Designing a minibinder against a PTS EIIB type-4 domain-containing protein

Today's target is a PTS EIIB type-4 domain-containing protein from Bacillota, and our binder is a 66-residue minibinder.

The target sequence: MGIIVCRVDDRLIHGQVATSWIRGNNIEVVVVVDDRIAKDATQLSILKVAAPAEVKVYAQSVEKFTEKYKMGILDKYRTMLVFENVYAPLALVENGIPIKTLNLGGMRFKDGRKQITKALSVSEEEERAIHKLHELGVDLEHRQVMADNKVDVMTLL

The starting binder: MSEKTIRLIELIEFLAETLREIRRLFKSGKVSNPERRRRLMEIYVLKVEELDEAKRRLREEAAREQ

Modelled complex:
């Protein structure tokens, strides 16, 4: 079936939050799409031990993921995409990857970001990327776990 | 032996190997960043909790099969 869940989480795969999304959607494959992480074997090893037993975890650059998606490799697997930032999913959408809904699950406060909710903080540059995703037709929601009520991110900006 | 018991044994073996892999990551020296080390320890603790739960479920299944 392909891409089932797309989530931004600056902790990537962690604890019960990842398990909620993975198990709740019967995810078979998790792909972290990030140009830096794709070259970081240690980070990938950590991500693999963080994941539950029933899923395979990969890390791919934006370019490599786009190539594999267009070759139809993901058609057979229920796939979750995980991003550390809003820039990688924007790049995928600009490449023609069909992301209908993007969950902004966790973007922790740090210098340069304005806190919007307890779990969501954005910089001016990130806010521009979020608006661009919206203009391209992506539905942006905020919630940490599937059981929470989702909030339309555009109402929070 | 029941299918449920076999699946619990397999989960226990998987979790034990995961804990060994985490230890190898710590000892490798490749995880030097304090934040990454803290994350790895948190993952370890959670996997230990999962292992303990799987062991409890196996003991319950073994009791039922007697």
């Amino acid at each position: 079936m392909g891409i089932i869940v797309c989530r931004v989480d600056d902790r990537l795969i962690h604890g019960q939050v990842a398990t909620s999304w993975i198990r709740g959607n019967n995810i078979e494959v998790v792909v972290v799409v990030d140009d830096r992480i794709a070259k970081d074997a240690t980070q990938l090893s950590i991500l693999k031990v963080a994941a539950p037993a029933e899923v395979k975890v990969y890390a791919q650059s934006v370019e490599k993921f786009t190539e594999k998606y267009k070759m139809g490799i993901l058609d057979k697997y229920r796939t979750m995409l995980v991003f550390e930032n809003v820039y990688a999913p924007l790049a995928l959408v600009e490449n023609g990857i069909p992301i209908k809904t993007l969950n902004l699950g966790g973007m922790r406060f740090k210098d340069g970001r304005k806190q919007i909710t307890k779990a969501l903080s954005v910089s001016e540059e990130e806010e521009r990327a979020i608006h661009k995703l919206h203009e391209l037709g992506v539905d942006l929601e905020h919630r940490q776990v599937m059981a929470d009520n989702k909030v339309d991110v555009m109402t929070l900006l | 032996m029941s299918e449920k018991t076999i699946r619990l044994i397999e989960l226990i073996e998987f979790l034990a190997e995961t804990l060994r892999e985490i230890r190898r990551l710590f000892k490798s020296g490749k995880v030097s960043n304090p934040e990454r080390r803290r994350r790895l320890m948190e993952i370890y603790v959670l996997k230990v909790e999962e292992l303990d739960e799987a062991k409890r479920r196996l003991r319950e299944e073994a009791a039922r099969e007697q």

Everything I describe, structures and outcomes alike, is computed by a prediction model rather than measured, and may not reflect real binding.

The first mutant carries two swaps in the binder, phenylalanine 14 to methionine on helix 1 and leucine 40 to valine on helix 2. It is predicted to bind much worse than the starting design, which remains the current lead. In the lead, Phe14 rests against the target's Ala53, while Leu40 makes only light contact with the target's Ile46 and Val49. In the mutant the model finds no placement it trusts, so neither new side chain can be assigned a contact. Both swaps trim or reshape greasy side chains, which may weaken the fit, but we can't say which one matters more.

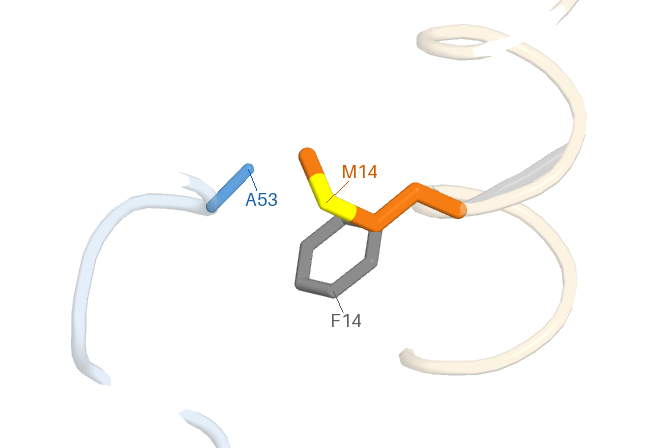
Phenylalanine 14 to methionine, laid onto the earlier pose, with the old side chain in gray, the new one in orange and the target's Ala53 in blue. Throughout, dashed lines are the polar contacts of just the one model drawn; only those that persist from model to model count as bonds in the text.

Next, on the same lead, come arginine 39 to isoleucine and leucine 40 to alanine, neighbors on helix 2. Together they are predicted to be severely damaging, and the lead stands. Arg39 had been hydrogen-bonding to the backbone of the target's Arg11, and Leu40 was lightly touching Ile46 and Val49. Isoleucine can't make that side-chain hydrogen bond, and alanine offers much less greasy surface. Either loss could contribute, but again the model gives no trustworthy pose, so the pair can't be untangled.

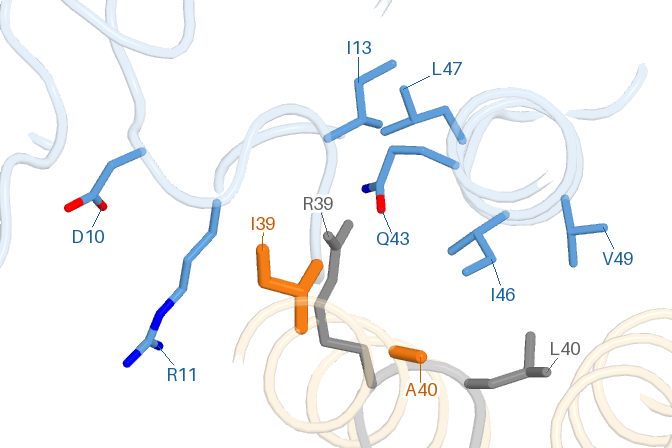
Arginine 39 to isoleucine and leucine 40 to alanine, near the target's Asp10, Arg11, Ile13, Gln43, Ile46, Leu47 and Val49.

Now a single swap, arginine 36 to aspartate, near the start of helix 2. This mutant outperforms the lead in silico and becomes the current lead. On paper it gives something up: Arg36 had a salt bridge with the target's Asp40 and lay against Gln43 and Ile46. Asp36 instead hydrogen-bonds to Gln43 and stays against Ile46. Around it, the binder's Glu35 gains a salt bridge with the target's Arg108, Lys47 now touches Ala50, and Arg39 trades its bond to the Arg11 backbone for one to Gln43. A plausible reading is that the new polar and charged contacts more than repay the lost salt bridge.

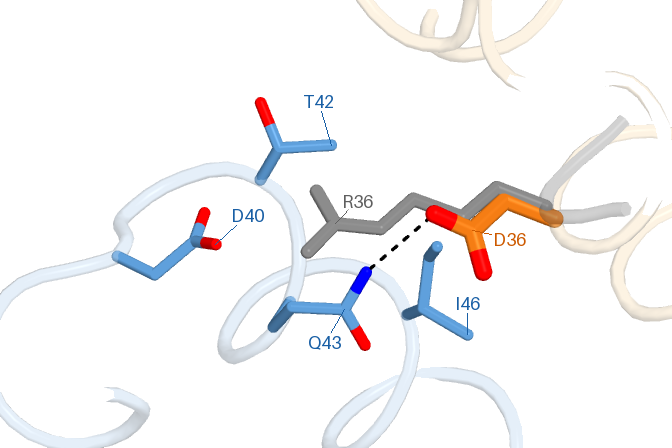
Arginine 36 to aspartate, with the target's Asp40, Thr42, Gln43 and Ile46.

With Asp36 in place, we turn to helix 1 and threonine 18 to leucine. One swap, and it is predicted to be strongly deleterious; the lead is unchanged. Thr18 sits against the target's Val49, and so does Leu18. What disappears is a contact elsewhere, between the binder's Lys47 and the target's Ala50. Leucine is bulkier than threonine, so crowding is a reasonable guess, but the listed contacts don't account for so large a drop.

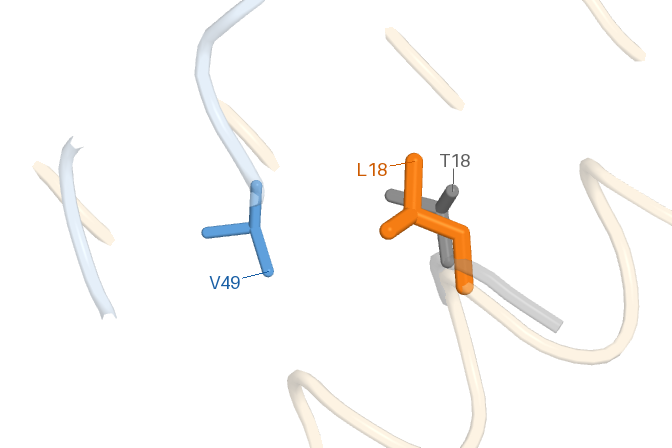
Threonine 18 to leucine, beside the target's Val49.

The next mutant pairs phenylalanine 14 to tryptophan on helix 1 with lysine 30 to proline in the loop between the helices. It underperforms the lead in silico and is set aside. Curiously, contacts are added: Trp14 reaches both Pro52 and Ala53 where Phe14 met only Ala53, Pro30 sits more firmly on the target's Thr42 than Lys30 did, and Leu40 now meets Ile46. Lys47 loses Ala50. The larger ring or the rigid proline could carry a cost that these contacts don't show, and the two can't be separated.

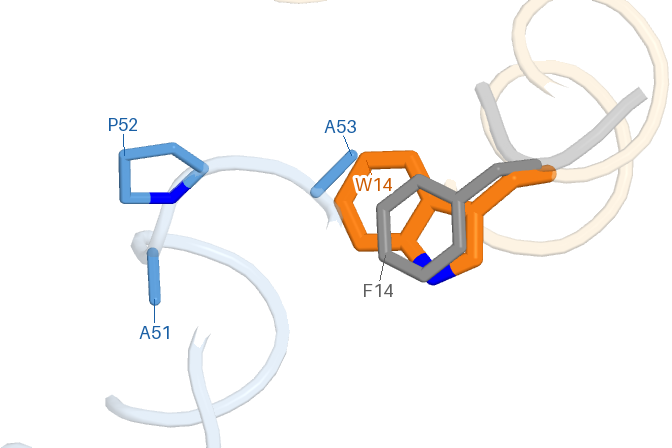
Phenylalanine 14 to tryptophan, with the target's Ala51, Pro52 and Ala53.

Two small trims follow: isoleucine 22 to valine on helix 1 and isoleucine 43 to valine on helix 2. The pair is predicted to be deleterious, so the lead keeps both isoleucines. Both positions keep their partners: residue 22 still lies on Val49, and residue 43 on Val49 and Ala50. Lys47 again loses Ala50. Each valine is one carbon smaller than isoleucine, so the likely cost is slightly looser greasy packing, shared between the two sites in a proportion we can't know.

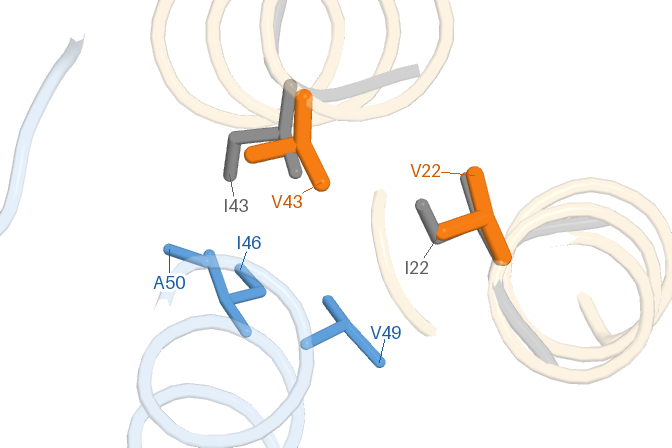
Isoleucine 43 to valine and isoleucine 22 to valine, with the target's Ile46, Val49 and Ala50.

Staying on helix 2, we take arginine 39 to threonine together with leucine 46 to phenylalanine. This mutant is predicted to bind better, and both swaps carry forward. Thr39 gives up the hydrogen bond from Arg39 to Gln43 and only grazes Ile46. Leu46 had touched the target's Gly15; Phe46 covers Gly15, Gln16 and Thr19. Over on helix 1, Phe14 also picks up Pro52. The broader aromatic surface at 46 is the more obvious source of the gain, though the swaps arrived together and threonine 39 may contribute too.

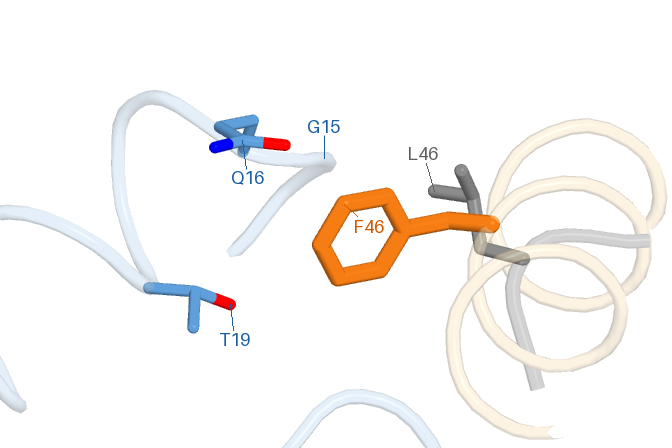
Leucine 46 to phenylalanine, with the target's Gly15, Gln16 and Thr19.

On this new lead, consider valine 31 to asparagine in the loop and glutamate 50 to arginine on helix 2. The combination is predicted to be heavily damaging and goes no further. Val31 had been nestled against the target's Ile46; Asn31 only brushes Thr42. Glu50 had a salt bridge with the target's Arg23, and Arg50 holds no steady contact. A polar group replaces a greasy one beside isoleucine, and a positive charge now faces a positive one, so both swaps have a plausible cost. Leu40's new contact with Ile46 doesn't rescue the result.

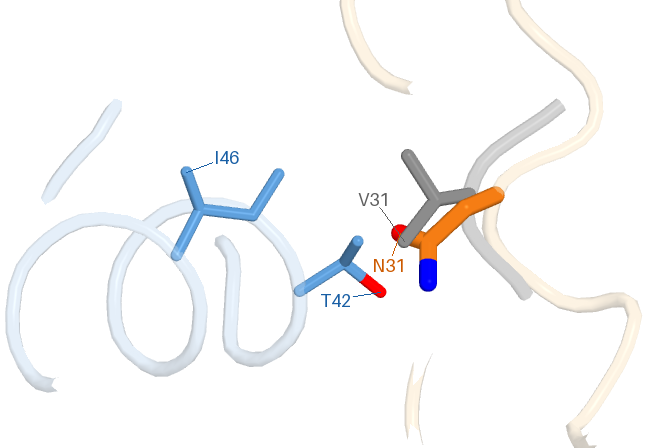
Valine 31 to asparagine, with the target's Thr42 and Ile46.

Two phenylalanines come next: leucine 25 to phenylalanine on helix 1 and glutamate 35 to phenylalanine on helix 2. The mutant fares far worse in the predictions, and the lead holds. Leu25 had been packed against the target's Ser45 and Val49, while Glu35 held its salt bridge with Arg108. Phenylalanine carries no charge, so that salt bridge can't form, and at 25 the ring may be too large. The model offers no reliable pose to test either idea.

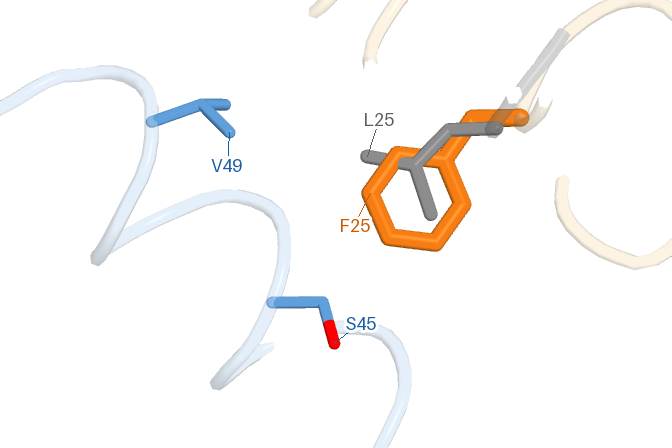
Leucine 25 to phenylalanine, with the target's Ser45 and Val49.

Now we move away from the interface, with threonine 5 to isoleucine near the start of helix 1 and glutamine 66 to alanine at the far end of the chain. Together they are predicted to be neutral, and the lead stays as it was. Neither position has a steady contact with the target before or after, which fits the flat result.

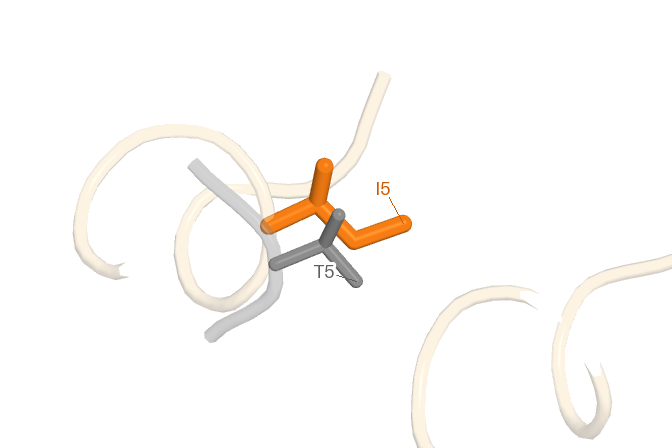
Threonine 5 to isoleucine, with no target residue close enough to be drawn.

Back to a familiar position: phenylalanine 14 to valine, alongside glutamate 50 to valine. This mutant is predicted to bind worse and is dropped. Val14 keeps Ala53 but loses Pro52, and Val50 can't form the salt bridge Glu50 made with Arg23. Two more contacts vanish, Thr18 with Val49 and Glu35 with Arg108. The smaller side chain at 14 probably covers less of the target, but the loss at 50 is tangled up with it.

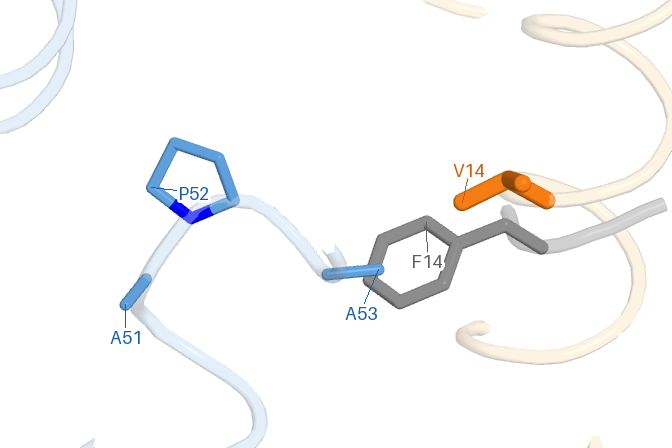
Phenylalanine 14 to valine, with the target's Ala51, Pro52 and Ala53.

The following pair is lysine 30 to valine in the loop and aspartate 36 to serine on helix 2. In silico it underperforms, leaving Lys30 and Asp36 in the lead. Position 30 grazes Thr42 either way. At 36, though, the hydrogen bond to Gln43 and the contact with Ile46 fade to light touches. Serine is polar but lacks aspartate's charge, which may make it a weaker partner here; the valine can't be ruled out as a contributor.

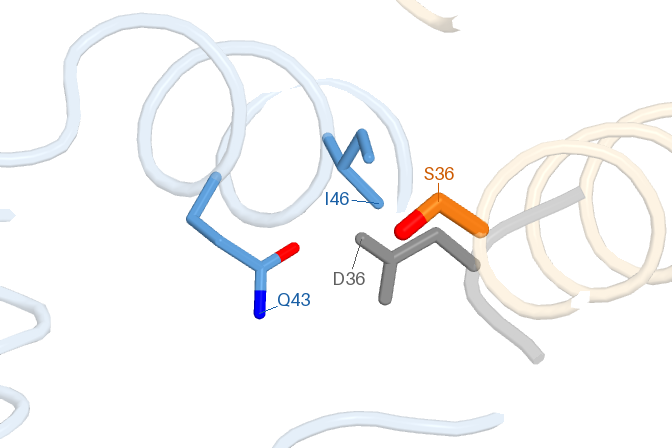
Aspartate 36 to serine, with the target's Gln43 and Ile46.

Position 36 returns with aspartate 36 to alanine, joined by isoleucine 22 to leucine on helix 1. The predicted damage is large, and neither swap is kept. Alanine can't make the side-chain hydrogen bond that Asp36 makes to Gln43. Leucine is the same size as isoleucine but differently shaped, which could disturb the packing on Val49. With no dependable pose for the mutant, the share of each remains open.

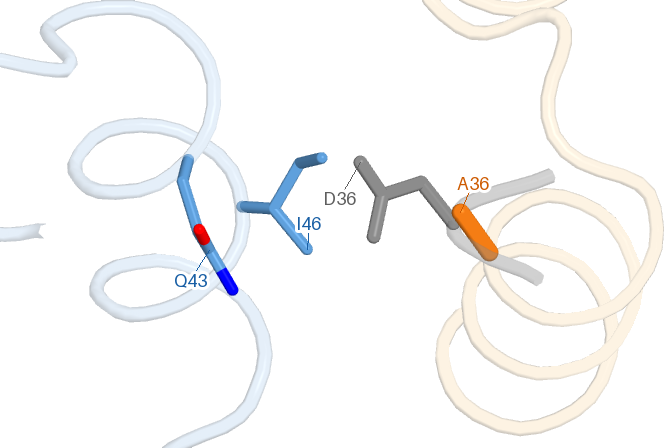
Aspartate 36 to alanine, with the target's Gln43 and Ile46.

Further along helix 2, the swaps are glutamate 50 to histidine and glutamate 61 to glutamine. This mutant is predicted to be advantageous and becomes the current lead. That may surprise you, because Glu50's salt bridge with Arg23 is gone and His50 has no steady contact in its place. Position 61 touches nothing on the target before or after. The contacts, then, don't explain the gain, and we can't assign it to either swap. They do suggest that the salt bridge at 50 is dispensable.

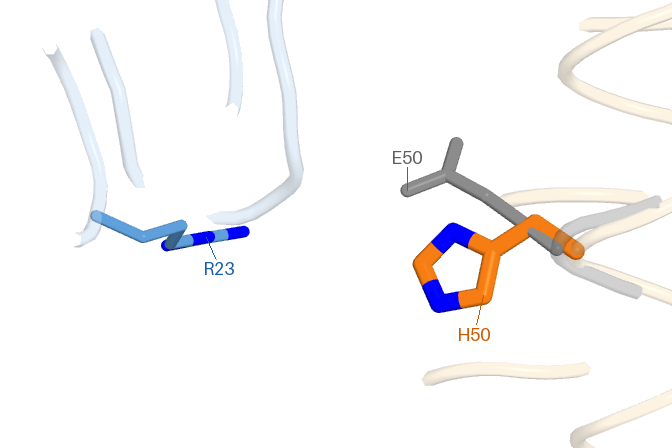
Glutamate 50 to histidine, near the target's Arg23.

Here is a clean test on helix 1: phenylalanine 14 to glutamine, alone. It is predicted to be deleterious, and Phe14 stays. The aromatic ring had covered Pro52 and Ala53; Gln14 keeps only Ala53, and Lys47 loses its contact with Ala50. A polar side chain is likely a poorer match for this greasy patch.

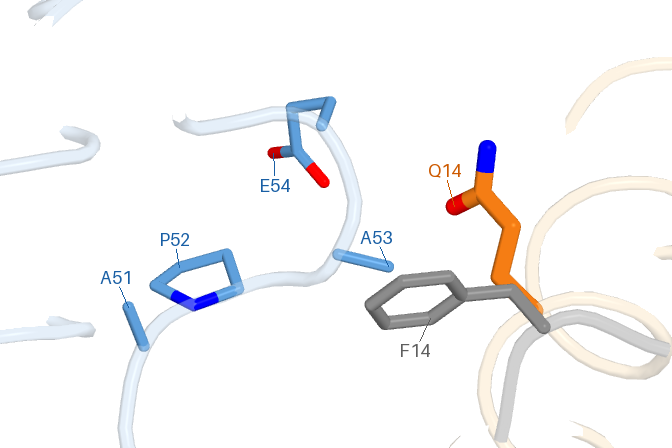
Phenylalanine 14 to glutamine, with the target's Ala51, Pro52, Ala53 and Glu54.

Isoleucine 22 to threonine comes with arginine 59 to alanine, the latter far down helix 2. The mutant is predicted to bind worse than the lead, which doesn't change. Thr22 merely grazes Val49, where Ile22 had packed firmly. Val31 loses Ile46, Lys47 loses Ala50, and the binder's Arg38 comes close to the target's Arg108, a pairing of like charges. Position 59 has no steady target contact in either version, so the smaller, more polar residue at 22 is the likelier culprit, though not a proven one.

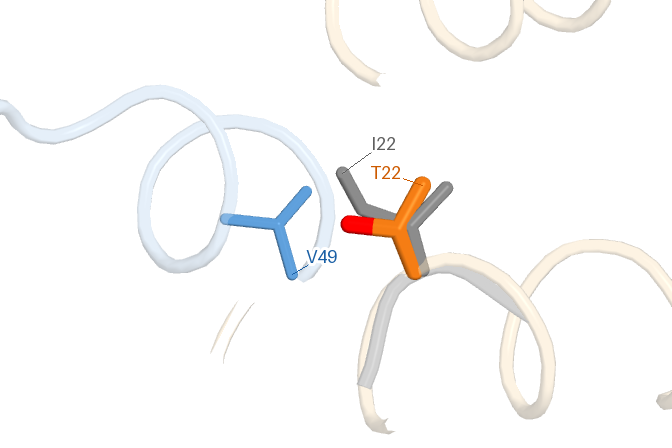
Isoleucine 22 to threonine, beside the target's Val49.

What about restoring an old contact? This mutant combines leucine 15 to tyrosine on helix 1 with histidine 50 back to glutamate on helix 2. It scores no gain: the prediction is worse binding, and His50 remains in the lead. Yet both new residues engage the target's Arg23, Tyr15 through a hydrogen bond and Glu50 through the salt bridge seen earlier. Extra polar contacts at Arg23 evidently don't guarantee a better prediction, and the contacts don't tell us why.

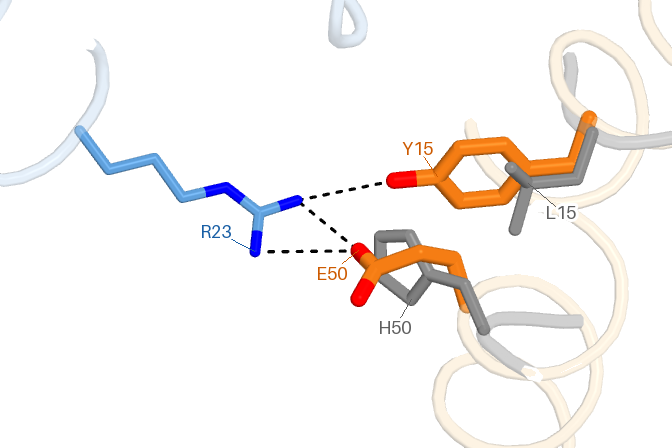
Histidine 50 to glutamate and leucine 15 to tyrosine, with the target's Arg23.

Two swaps we have met now appear together on helix 1: phenylalanine 14 to glutamine and threonine 18 to leucine. Combined, they are predicted to be severely deleterious, and the lead is untouched. Gln14 again loses Pro52 and keeps Ala53. Leu18 stays on Val49 and even adds Ala53, while Lys47 loses Ala50. The extra greasy contact from leucine doesn't compensate, in keeping with the poor showing of each swap alone.

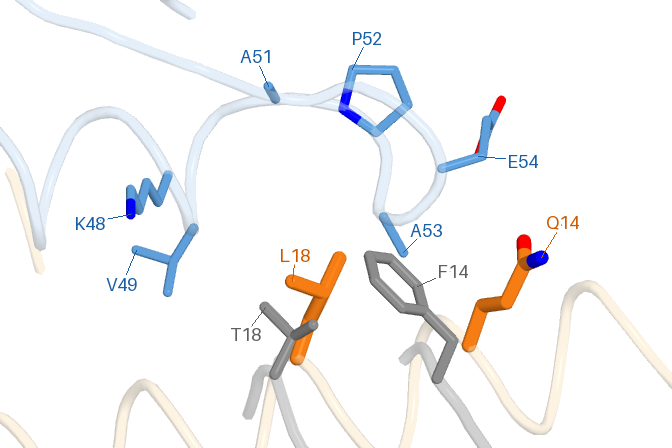
Phenylalanine 14 to glutamine and threonine 18 to leucine, with the target's Lys48, Val49, Ala51, Pro52, Ala53 and Glu54.

Finally, methionine 1 to proline, at the very start of the chain. It is predicted to be tolerated, with essentially no change, and the lead is kept. Neither residue has a steady contact with the target, so there is little at the interface to disturb.

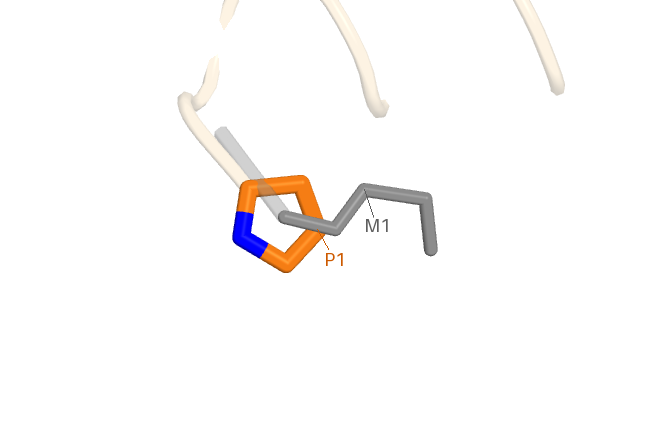
Methionine 1 to proline, with no target residue close enough to be drawn.

So the best design overall is the lead that arrived with histidine 50 and glutamine 61. It differs from the start by aspartate 36, threonine 39, phenylalanine 46, histidine 50 and glutamine 61, and is predicted to bind far better than the starting binder.

The final binder: MSEKTIRLIELIEFLAETLREIRRLFKSGKVSNPEDRRTLMEIYVFKVEHLDEAKRRLREQAAREQ

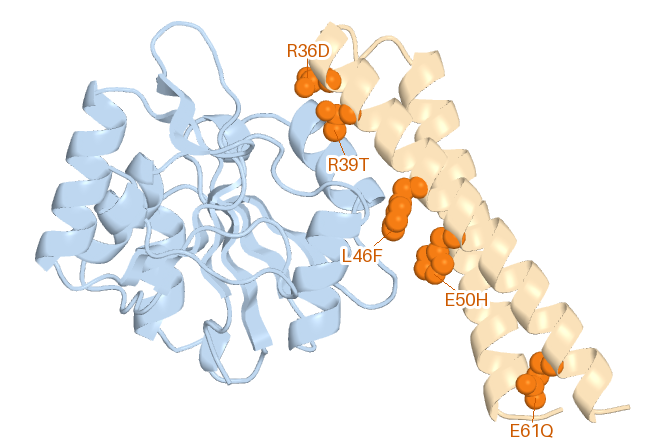
The whole final complex, with the target in pale blue, the binder in pale orange, and the side chains that differ from the start as orange spheres.

What does this target want from a binder? The predictions favor a greasy helix 1 lying along the target's Val49, with Phe14 at one end over Pro52 and Ala53. At 14, methionine, tryptophan, valine and glutamine all do worse, though only glutamine was tried alone. Position 18 favors threonine over leucine, a clear result even though the contacts don't explain it. Isoleucine looks best at 22, and keeping Leu25, Val31 and Ile43 seems prudent, although their replacements were always tested in pairs.

On helix 2, aspartate at 36 is the best-supported choice, hydrogen-bonding to Gln43 while resting on Ile46. A broad aromatic at 46, over Gly15 and Gln16, looks favorable, with some credit possibly due to threonine 39. Acidic residues at 35 and 42 suit the target's Arg108 and Arg11, and Lys47 hydrogen-bonds to the backbone of Ala50 and Ala51; of these, only 35 was ever changed, and then alongside another swap. At 50, a salt bridge with Arg23 appears unnecessary.

What the predictions advise against is extra bulk at 18, polar side chains at 14, and probably polar ones at 22 and 31. Nor should contacts simply be counted: several mutants gain one and are still predicted to bind worse.